# Designing a minibinder for MotX, change by change

The target is MotX, a sodium-type polar flagellar protein from Gammaproteobacteria.

Target sequence: MCVDQDVELGLYYMENAAHQGLPAALEQLGRYYSRGTLVQQDKERAIPYLREAAAMGNLNARIQLAELLLRDYGSPLDYEDAYRWLYNSVTADQRTHNRIALLRQGLERRMPENIIARAKRRETFW

Starting binder sequence: MSFWRRSPEDEEKYLSSQIRFFREFGPEKAIKRLFRYVYRTLKYLPPDEAKRILRRLIREFRNDRYAYRVLRKILKALEREERR

Predicted structure:
Amino acid sequence: MCVDQDVELGLYYMENAAHQGLPAALEQLGRYYSRGTLVQQDKERAIPYLREAAAMGNLNARIQLAELLLRDYGSPLDYEDAYRWLYNSVTADQRTHNRIALLRQGLERRMPENIIARAKRRETFW
Amino acid sequence: MSFWRRSPEDEEKYLSSQIRFFREFGPEKAIKRLFRYVYRTLKYLPPDEAKRILRRLIREFRNDRYAYRVLRKILKALEREERR
């Protein structure tokens, strides 16, 4: 069975919401590209969506971005931003807290010390 | 090869695709972050390579008034830093 009109319309609205900058829509579209859900899988294309949602504070996007970076997708330069965002993320959920700590440790092993120190300082982009 | 090293050709292709895709489909607030990302990425490369890539990006996007103007500002910033 071909993709029906309801699925195509839902993707269209999500894409429009992502274009408007809604963090949840950006994160969701990033997941779709990362997994090939409703779109042709393209993990590199997922990166800019996840990076934007992460910059806006979306915790799941921060986690997913770090996971993609640790699998060698994206640019090595994204490591500083991903680390900074995870370092500054707070959650009451212990499972998520532990996952964030493991992701930070993974990123640290790939980052020069001066970049890690810079990421821990509170810097804002534009 | 070290983690931070990437061929200049691969970096240029990555940056071009990011600009084309996200400039067209990204939110307006993200556009400024995108070009700051371009600038930060180019600063990890040797200055001569960064400038060559940037000149090619400027030519590629010369018909996009906003991208053209910002990319030229980035080039001037890199040139100023090199002279210090």

Every structure and every effect on binding described here is a computed prediction, not a measurement.

## Trial 1: positions 18 and 27

The binder's glutamine 18 goes to aspartate and proline 27 to phenylalanine, and the predicted effect is strongly negative. In the starting design, Gln18 hydrogen bonds to the target's Arg51, while Pro27 sits in a loop against the target's Gly21 and Glu52. The variant cannot be placed reliably, so its contacts are unknown.

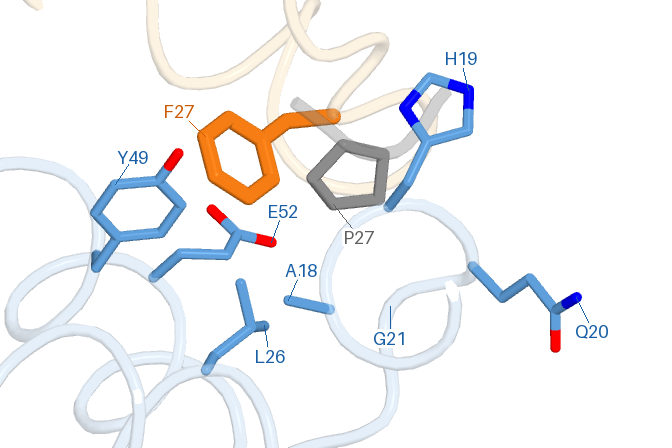
Proline 27 to phenylalanine, overlaid on the earlier pose near target Gly21 and Glu52, with the old side chain gray, the new one orange and target residues blue. The close-ups each come from a single predicted structure, whose polar contacts are dashed; a bond that most other predictions lack is treated as absent in the text.

## Trial 2: positions 1 and 25

Changing methionine 1 to serine and phenylalanine 25 to isoleucine is computed to be favorable. Neither residue at position 1 holds a steady contact. Phe25, on the first helix, grazes the target's His19 and Tyr49, and Ile25 grazes only Tyr49. These small differences do not explain the gain, but this becomes the best design so far.

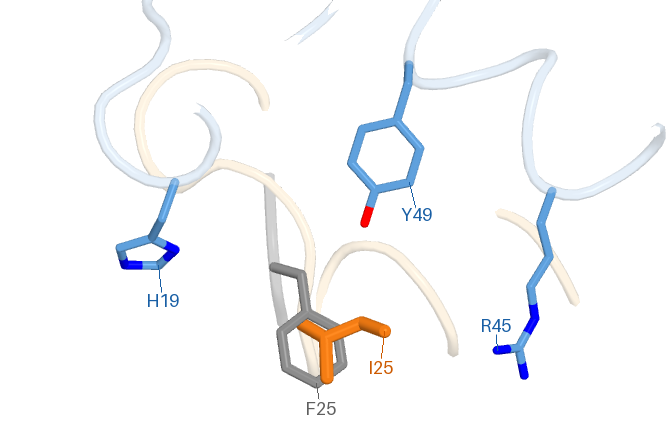
Phenylalanine 25 to isoleucine, with target His19, Arg45 and Tyr49.

## Trial 3: positions 26 and 44

With glycine 26 to alanine and tyrosine 44 to methionine, the predicted effect is negative. Ala26 rests against the target's His19 but lacks the backbone hydrogen bond glycine made there. Met44, on the second helix, keeps the contact with the target's Leu77 but loses tyrosine's hydrogen bonds to Glu80 and Arg118. The missing hydroxyl is a plausible cost, and both changes are dropped.

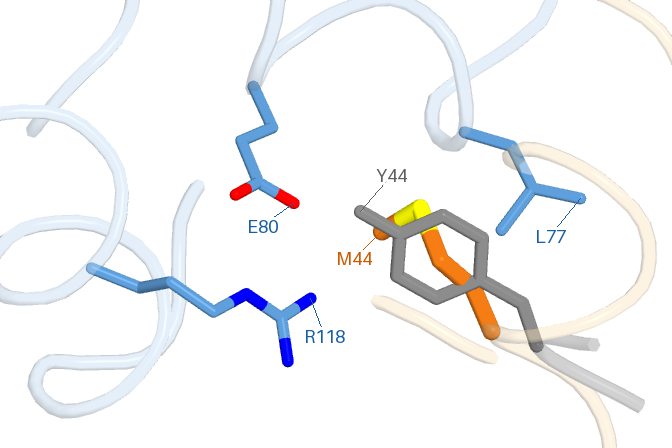
Tyrosine 44 to methionine, with target Leu77, Glu80 and Arg118.

## Trial 4: positions 27 and 33

Proline 27 to tyrosine, together with arginine 33 to histidine, is computed to be highly unfavorable. No dependable pose emerges. Pro27 had been touching the target's His19 and Leu26, and Arg33 formed a salt bridge with its Glu52. Histidine is shorter and mostly uncharged, so it would probably lose that bridge.

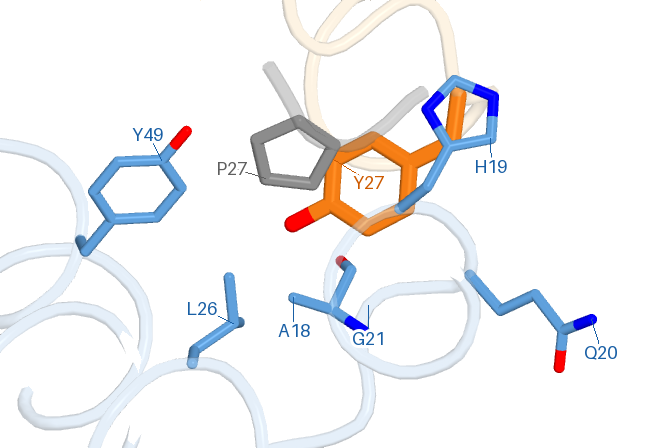
Proline 27 to tyrosine, overlaid on the earlier pose near target His19 and Leu26.

## Trial 5: positions 3 and 18

Phenylalanine 3 becomes glutamine and glutamine 18 becomes lysine, with a large negative predicted effect. The binder's placement turns uncertain. The changes remove a ring that lay against the target's Tyr79, Met111 and Pro112, and put a positive charge where Gln18 bonded to the target's positive Arg51. Either could hurt.

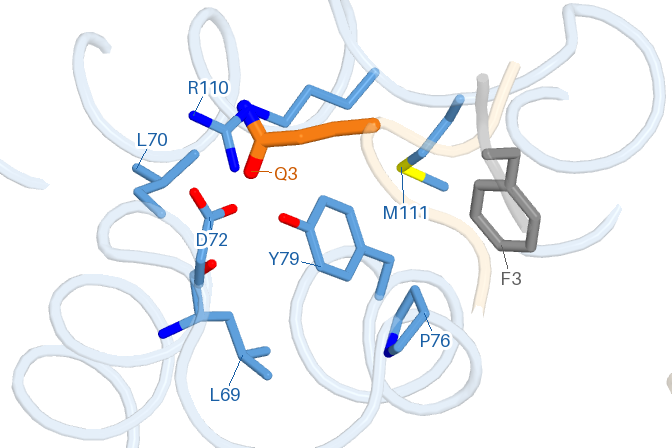
Phenylalanine 3 to glutamine, overlaid on the earlier pose near target Tyr79 and Met111.

## Trial 6: positions 3 and 5

For phenylalanine 3 to lysine and arginine 5 to methionine, the predicted effect is about neutral. Lys3 makes no lasting contact, but the binder's Trp4 picks up the target's Tyr79 and Arg110. Met5 leans on the target's Pro76, giving up both a salt bridge with Asp72 and an awkward closeness to positive Arg110. Gains and losses may cancel, and neither change is kept.

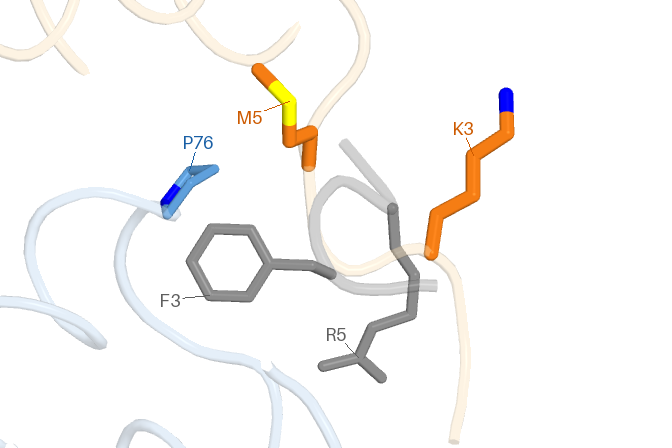
Phenylalanine 3 to lysine and arginine 5 to methionine near target Pro76, with the old binder overlaid on the new pose.

## Trial 7: positions 14 and 21

The pairing of tyrosine 14 to valine with phenylalanine 21 to glutamine is computed to be very unfavorable. Tyr14 had bonded to the target's Arg51 and covered Gly74 and Ser75, while Phe21 lay across its Arg45, Pro48 and Tyr49. The variant has no trustworthy pose, perhaps because the first helix loses both broad aromatic surfaces.

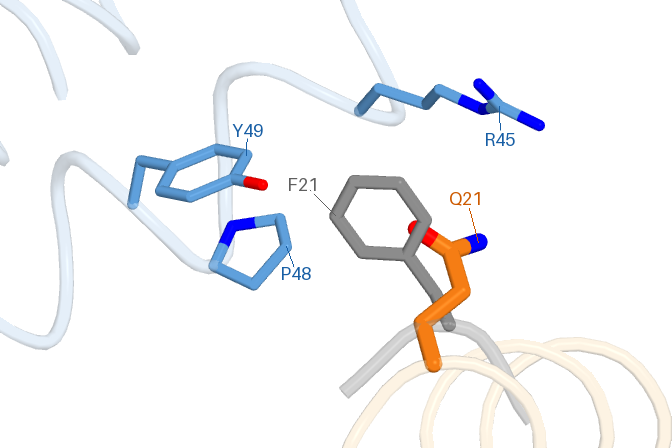
Phenylalanine 21 to glutamine, overlaid on the earlier pose near target Arg45, Pro48 and Tyr49.

## Trial 8: positions 25 and 39

When isoleucine 25 goes to serine and tyrosine 39 to phenylalanine, the predicted effect is sharply negative. Ser25 loses a light touch on the target's Tyr49, and position 39 has no steady contact either way. Elsewhere, the binder's Glu11 and Gln18 lose hydrogen bonds to the target's Ser75 and Arg51 as other contacts form. The contacts do not account for so large a drop.

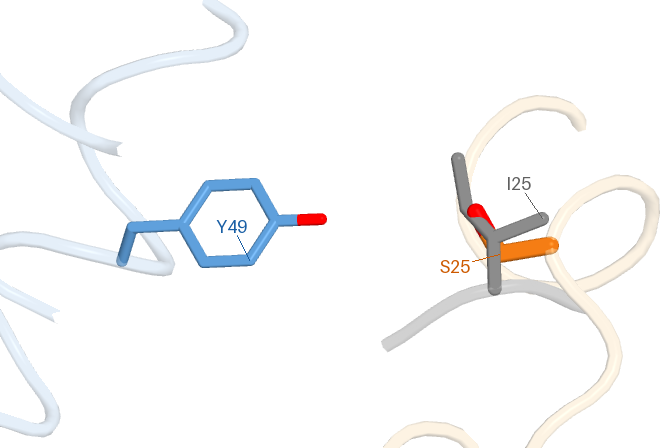
Isoleucine 25 to serine, with target Tyr49.

## Trial 9: positions 1 and 6

Serine 1 to threonine plus arginine 6 to asparagine is computed to be strongly unfavorable. The binder cannot be positioned with confidence. Ser1 had no regular partner, whereas Arg6 bonded to the backbone of the target's Gly74 and touched Pro76. Asparagine may be too short to do the same.

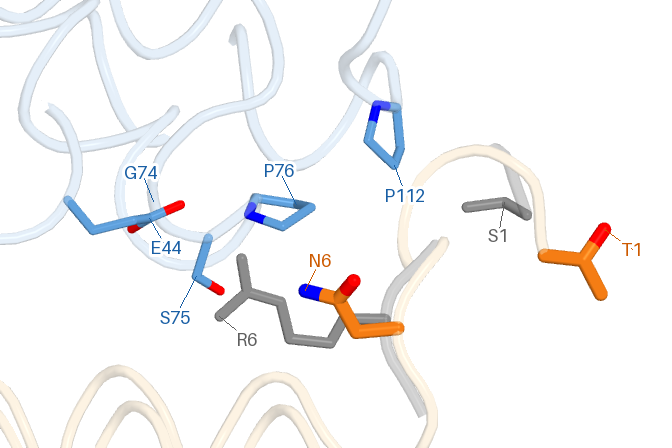
Arginine 6 to asparagine and serine 1 to threonine, with target Gly74, Ser75 and Pro76.

## Trial 10: positions 11 and 22

A large negative effect is predicted for glutamate 11 to leucine with phenylalanine 22 to isoleucine. Leucine's side chain cannot supply Glu11's hydrogen bond to the target's Ser75, and isoleucine lacks the flat ring that Phe22 set against its Pro48 and Glu52. With the new pose unresolved, either loss remains a possible cause.

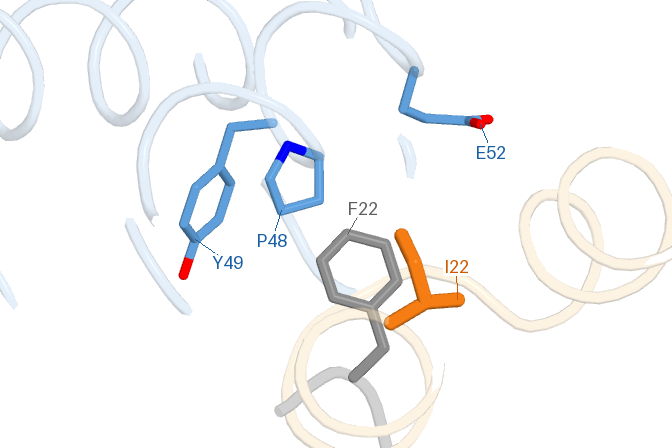
Phenylalanine 22 to isoleucine, with target Pro48, Tyr49 and Glu52.

## Trial 11: positions 21 and 36

Phenylalanine 21 changes to tyrosine and arginine 36 to aspartate, and the predicted effect is positive. Tyr21 keeps a ring against the target's Arg45 and Pro48 and adds a hydrogen bond to Asp42, which suggests that a hydroxyl suits this polar patch. Asp36 touches the target's Trp126, as arginine did. The binder's Tyr14 also gains a hydrogen bond to the target's Asp78, and Glu24 a salt bridge with Arg45. Both changes carry forward.

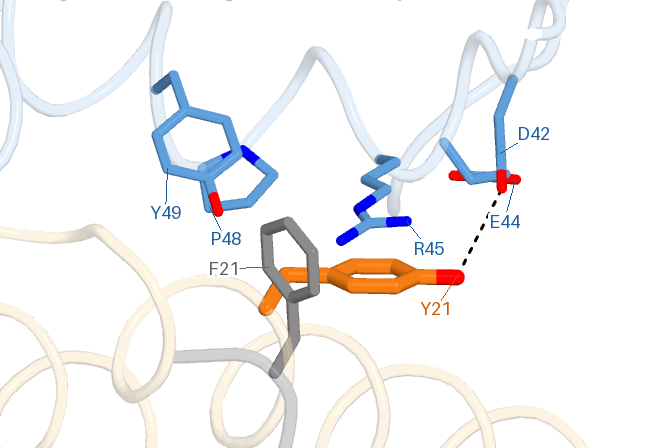
Phenylalanine 21 to tyrosine, with target Asp42, Glu44, Arg45, Pro48 and Tyr49.

## Trial 12: positions 3 and 26

Taking phenylalanine 3 to isoleucine and glycine 26 to phenylalanine is computed to be favorable. Position 3 moves from the target's Arg110, Met111 and Pro112 to Ser75, Pro76 and Tyr79, while the binder's Trp4 takes up Arg110. Phe26 trades glycine's backbone bond to the target's His19 for contact with Leu26 and Glu52. Better nonpolar coverage from either loop could explain the gain, and this is now the best design so far.

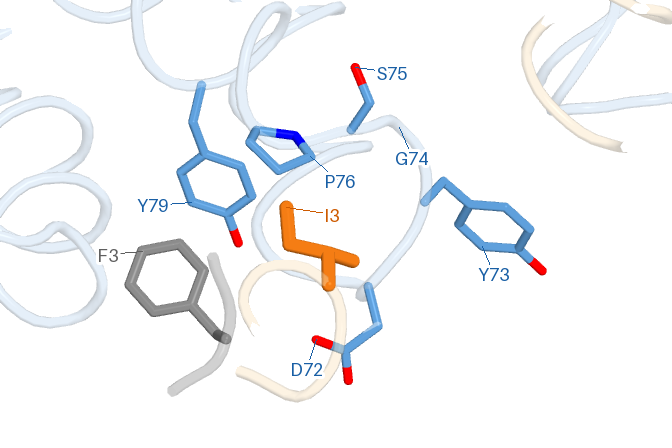
Phenylalanine 3 to isoleucine near target Ser75, Pro76 and Tyr79, with the old binder overlaid on the new pose.

## Trial 13: positions 18 and 22

Glutamine 18 to aspartate, this time with phenylalanine 22 to threonine, has a strongly negative predicted effect. Gln18, which by now bonds to the backbone of the target's Glu44, gives way to an aspartate that forms a salt bridge with Arg51. Thr22 only brushes the target's Pro48 and Arg51, much as Phe22 brushed Glu52. A new salt bridge is evidently no guarantee of a better design.

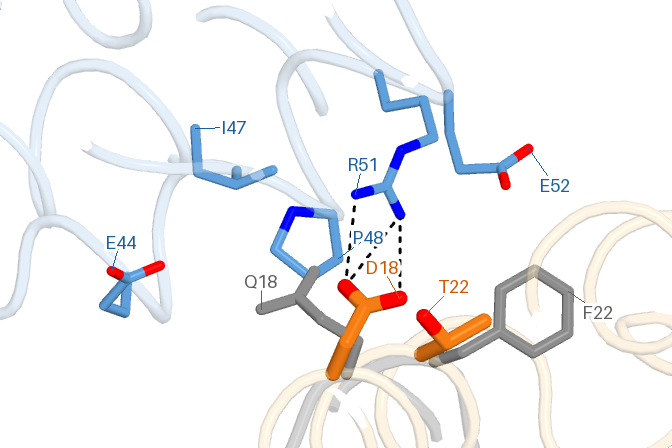
Glutamine 18 to aspartate and phenylalanine 22 to threonine, with target Glu44, Pro48, Arg51 and Glu52.

## Trial 14: positions 18 and 33

Combining glutamine 18 to aspartate with arginine 33 to lysine is computed to be highly unfavorable. The pose is too uncertain to read. Lysine keeps the charge that Arg33 offered the target's Glu52, while aspartate cannot donate Gln18's hydrogen bond to the target's Glu44 backbone. Asp18 has now fared badly with three different partners, which points toward it without isolating it.

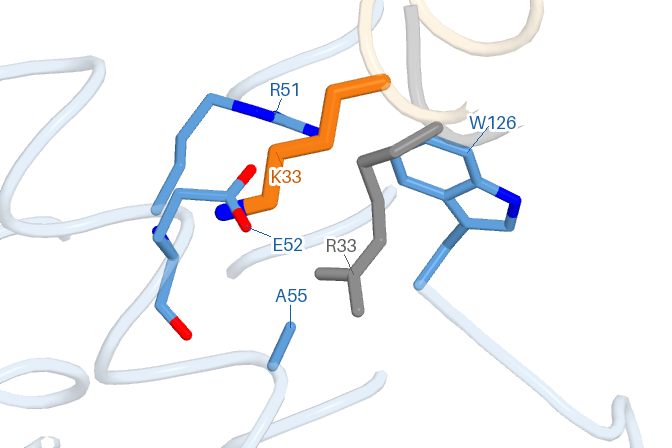
Arginine 33 to lysine, overlaid on the earlier pose near target Arg51 and Glu52.

## Trial 15: positions 26 and 40

The predicted effect of phenylalanine 26 to serine and arginine 40 to glutamine is negative. Ser26 loses the ring's contacts with the target's Leu26 and Glu52. Gln40 still touches the target's Leu77 and avoids arginine's like-charge approach to Arg51 and Arg84, but it gives up Trp126 and the salt bridge with Asp81. The combined losses seem to outweigh any relief from repulsion.

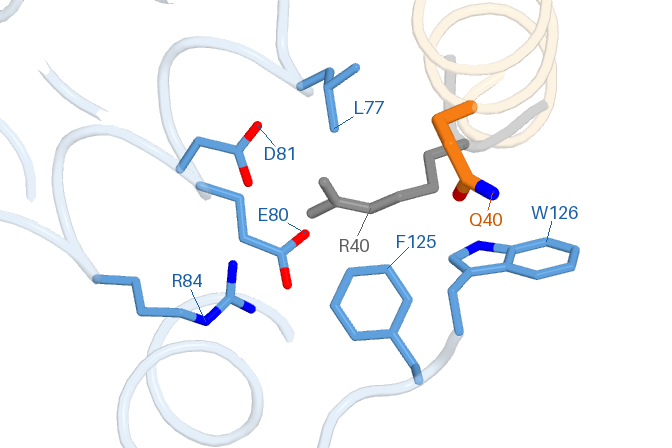
Arginine 40 to glutamine, with target Leu77, Asp81, Arg84 and Trp126.

## Trial 16: positions 18 and 22

Glutamine 18 goes to tryptophan and phenylalanine 22 to methionine, which is computed to be very unfavorable. Trp18 lies against the target's Pro48 but loses the bond to the Glu44 backbone, and Met22 meets Glu52 more fully than phenylalanine did. The added contact apparently cannot replace what the original pair provides.

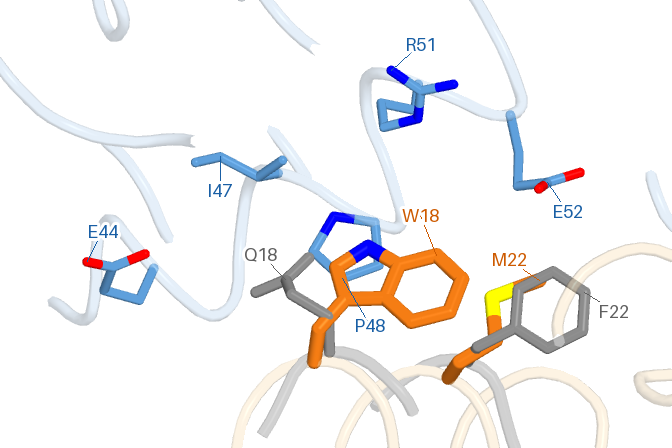
Glutamine 18 to tryptophan and phenylalanine 22 to methionine, with target Glu44, Pro48 and Glu52.

## Trial 17: positions 4 and 41

With tryptophan 4 to phenylalanine and threonine 41 to asparagine, the predicted effect is positive. Phe4 stays against the target's Pro76, Tyr79, Arg110, Met111 and Pro112, though it loses Ile115 and the bond to Arg110's backbone. Where Thr41 only skimmed the target's Leu77, Asn41 rests against it and hydrogen bonds to Ser75. The binder's Tyr37 also regains a bond to the target's Asp78. These polar links may supply the gain, and both changes stay.

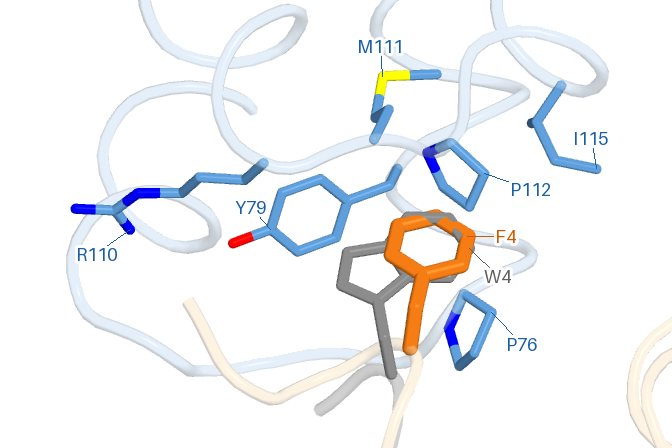
Tryptophan 4 to phenylalanine, with target Pro76, Tyr79, Arg110, Met111, Pro112 and Ile115.

## Trial 18: positions 3 and 14

Isoleucine 3 to lysine with tyrosine 14 to phenylalanine is computed to be strongly unfavorable. Lys3 keeps the target's Pro76 but loses Asp72, Ser75 and Tyr79. Phe14 keeps Ser75 but loses Ile47, Gly74 and the hydrogen bond to Asp78. Lys3 was tolerated in trial 6, so the missing hydroxyl is a reasonable suspect, although the surrounding design has changed since then.

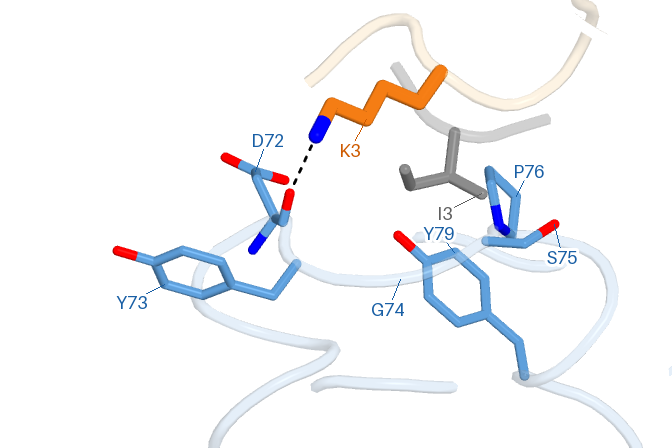
Isoleucine 3 to lysine, with target Asp72, Ser75, Pro76 and Tyr79.

## What MotX wants from a binder

The best design overall comes from trial 17 and carries the changes from trials 2, 11, 12 and 17. It is computed to be far more favorable than the start, with a confidently modelled interface.

Final binder sequence: SSIFRRSPEDEEKYLSSQIRYFREIFPEKAIKRLFDYVYRNLKYLPPDEAKRILRRLIREFRNDRYAYRVLRKILKALEREERR

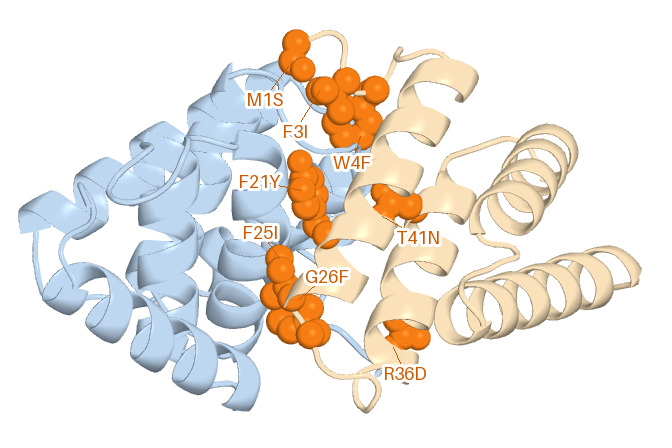
The final complex, with the target pale blue, the binder pale orange and side chains that differ from the start as orange spheres.

Changes always came in pairs, so preferences at single positions are inferences. In the binder's loops, the predictions favor nonpolar side chains: Ile3 and Phe4 over the target's Pro76 and Tyr79, and Phe26 against its Leu26, Pro48 and Glu52. They also favor keeping Arg6, which reaches the target's Gly74 backbone.

Along the helices, they favor side chains that combine close contact with hydrogen bonding. The binder's Tyr14 and Tyr37 bond to the target's Asp78, Tyr21 to Asp42, Tyr44 to Glu80 and Arg118, and Asn41 to Ser75. Ile25 adds nonpolar contact with the target's Pro48 and Tyr49, while Glu24, Arg33 and Arg40 form salt bridges with its Arg45, Glu52 and Asp81, respectively.

The predictions argue against removing the hydroxyl at binder position 14 or 44, putting serine at 25 or 26, or swapping Pro27 for an aromatic residue. They most consistently favor leaving the binder's Gln18 and Phe22 alone: every variant that replaces either is computed to be much less favorable, even when it gains a contact.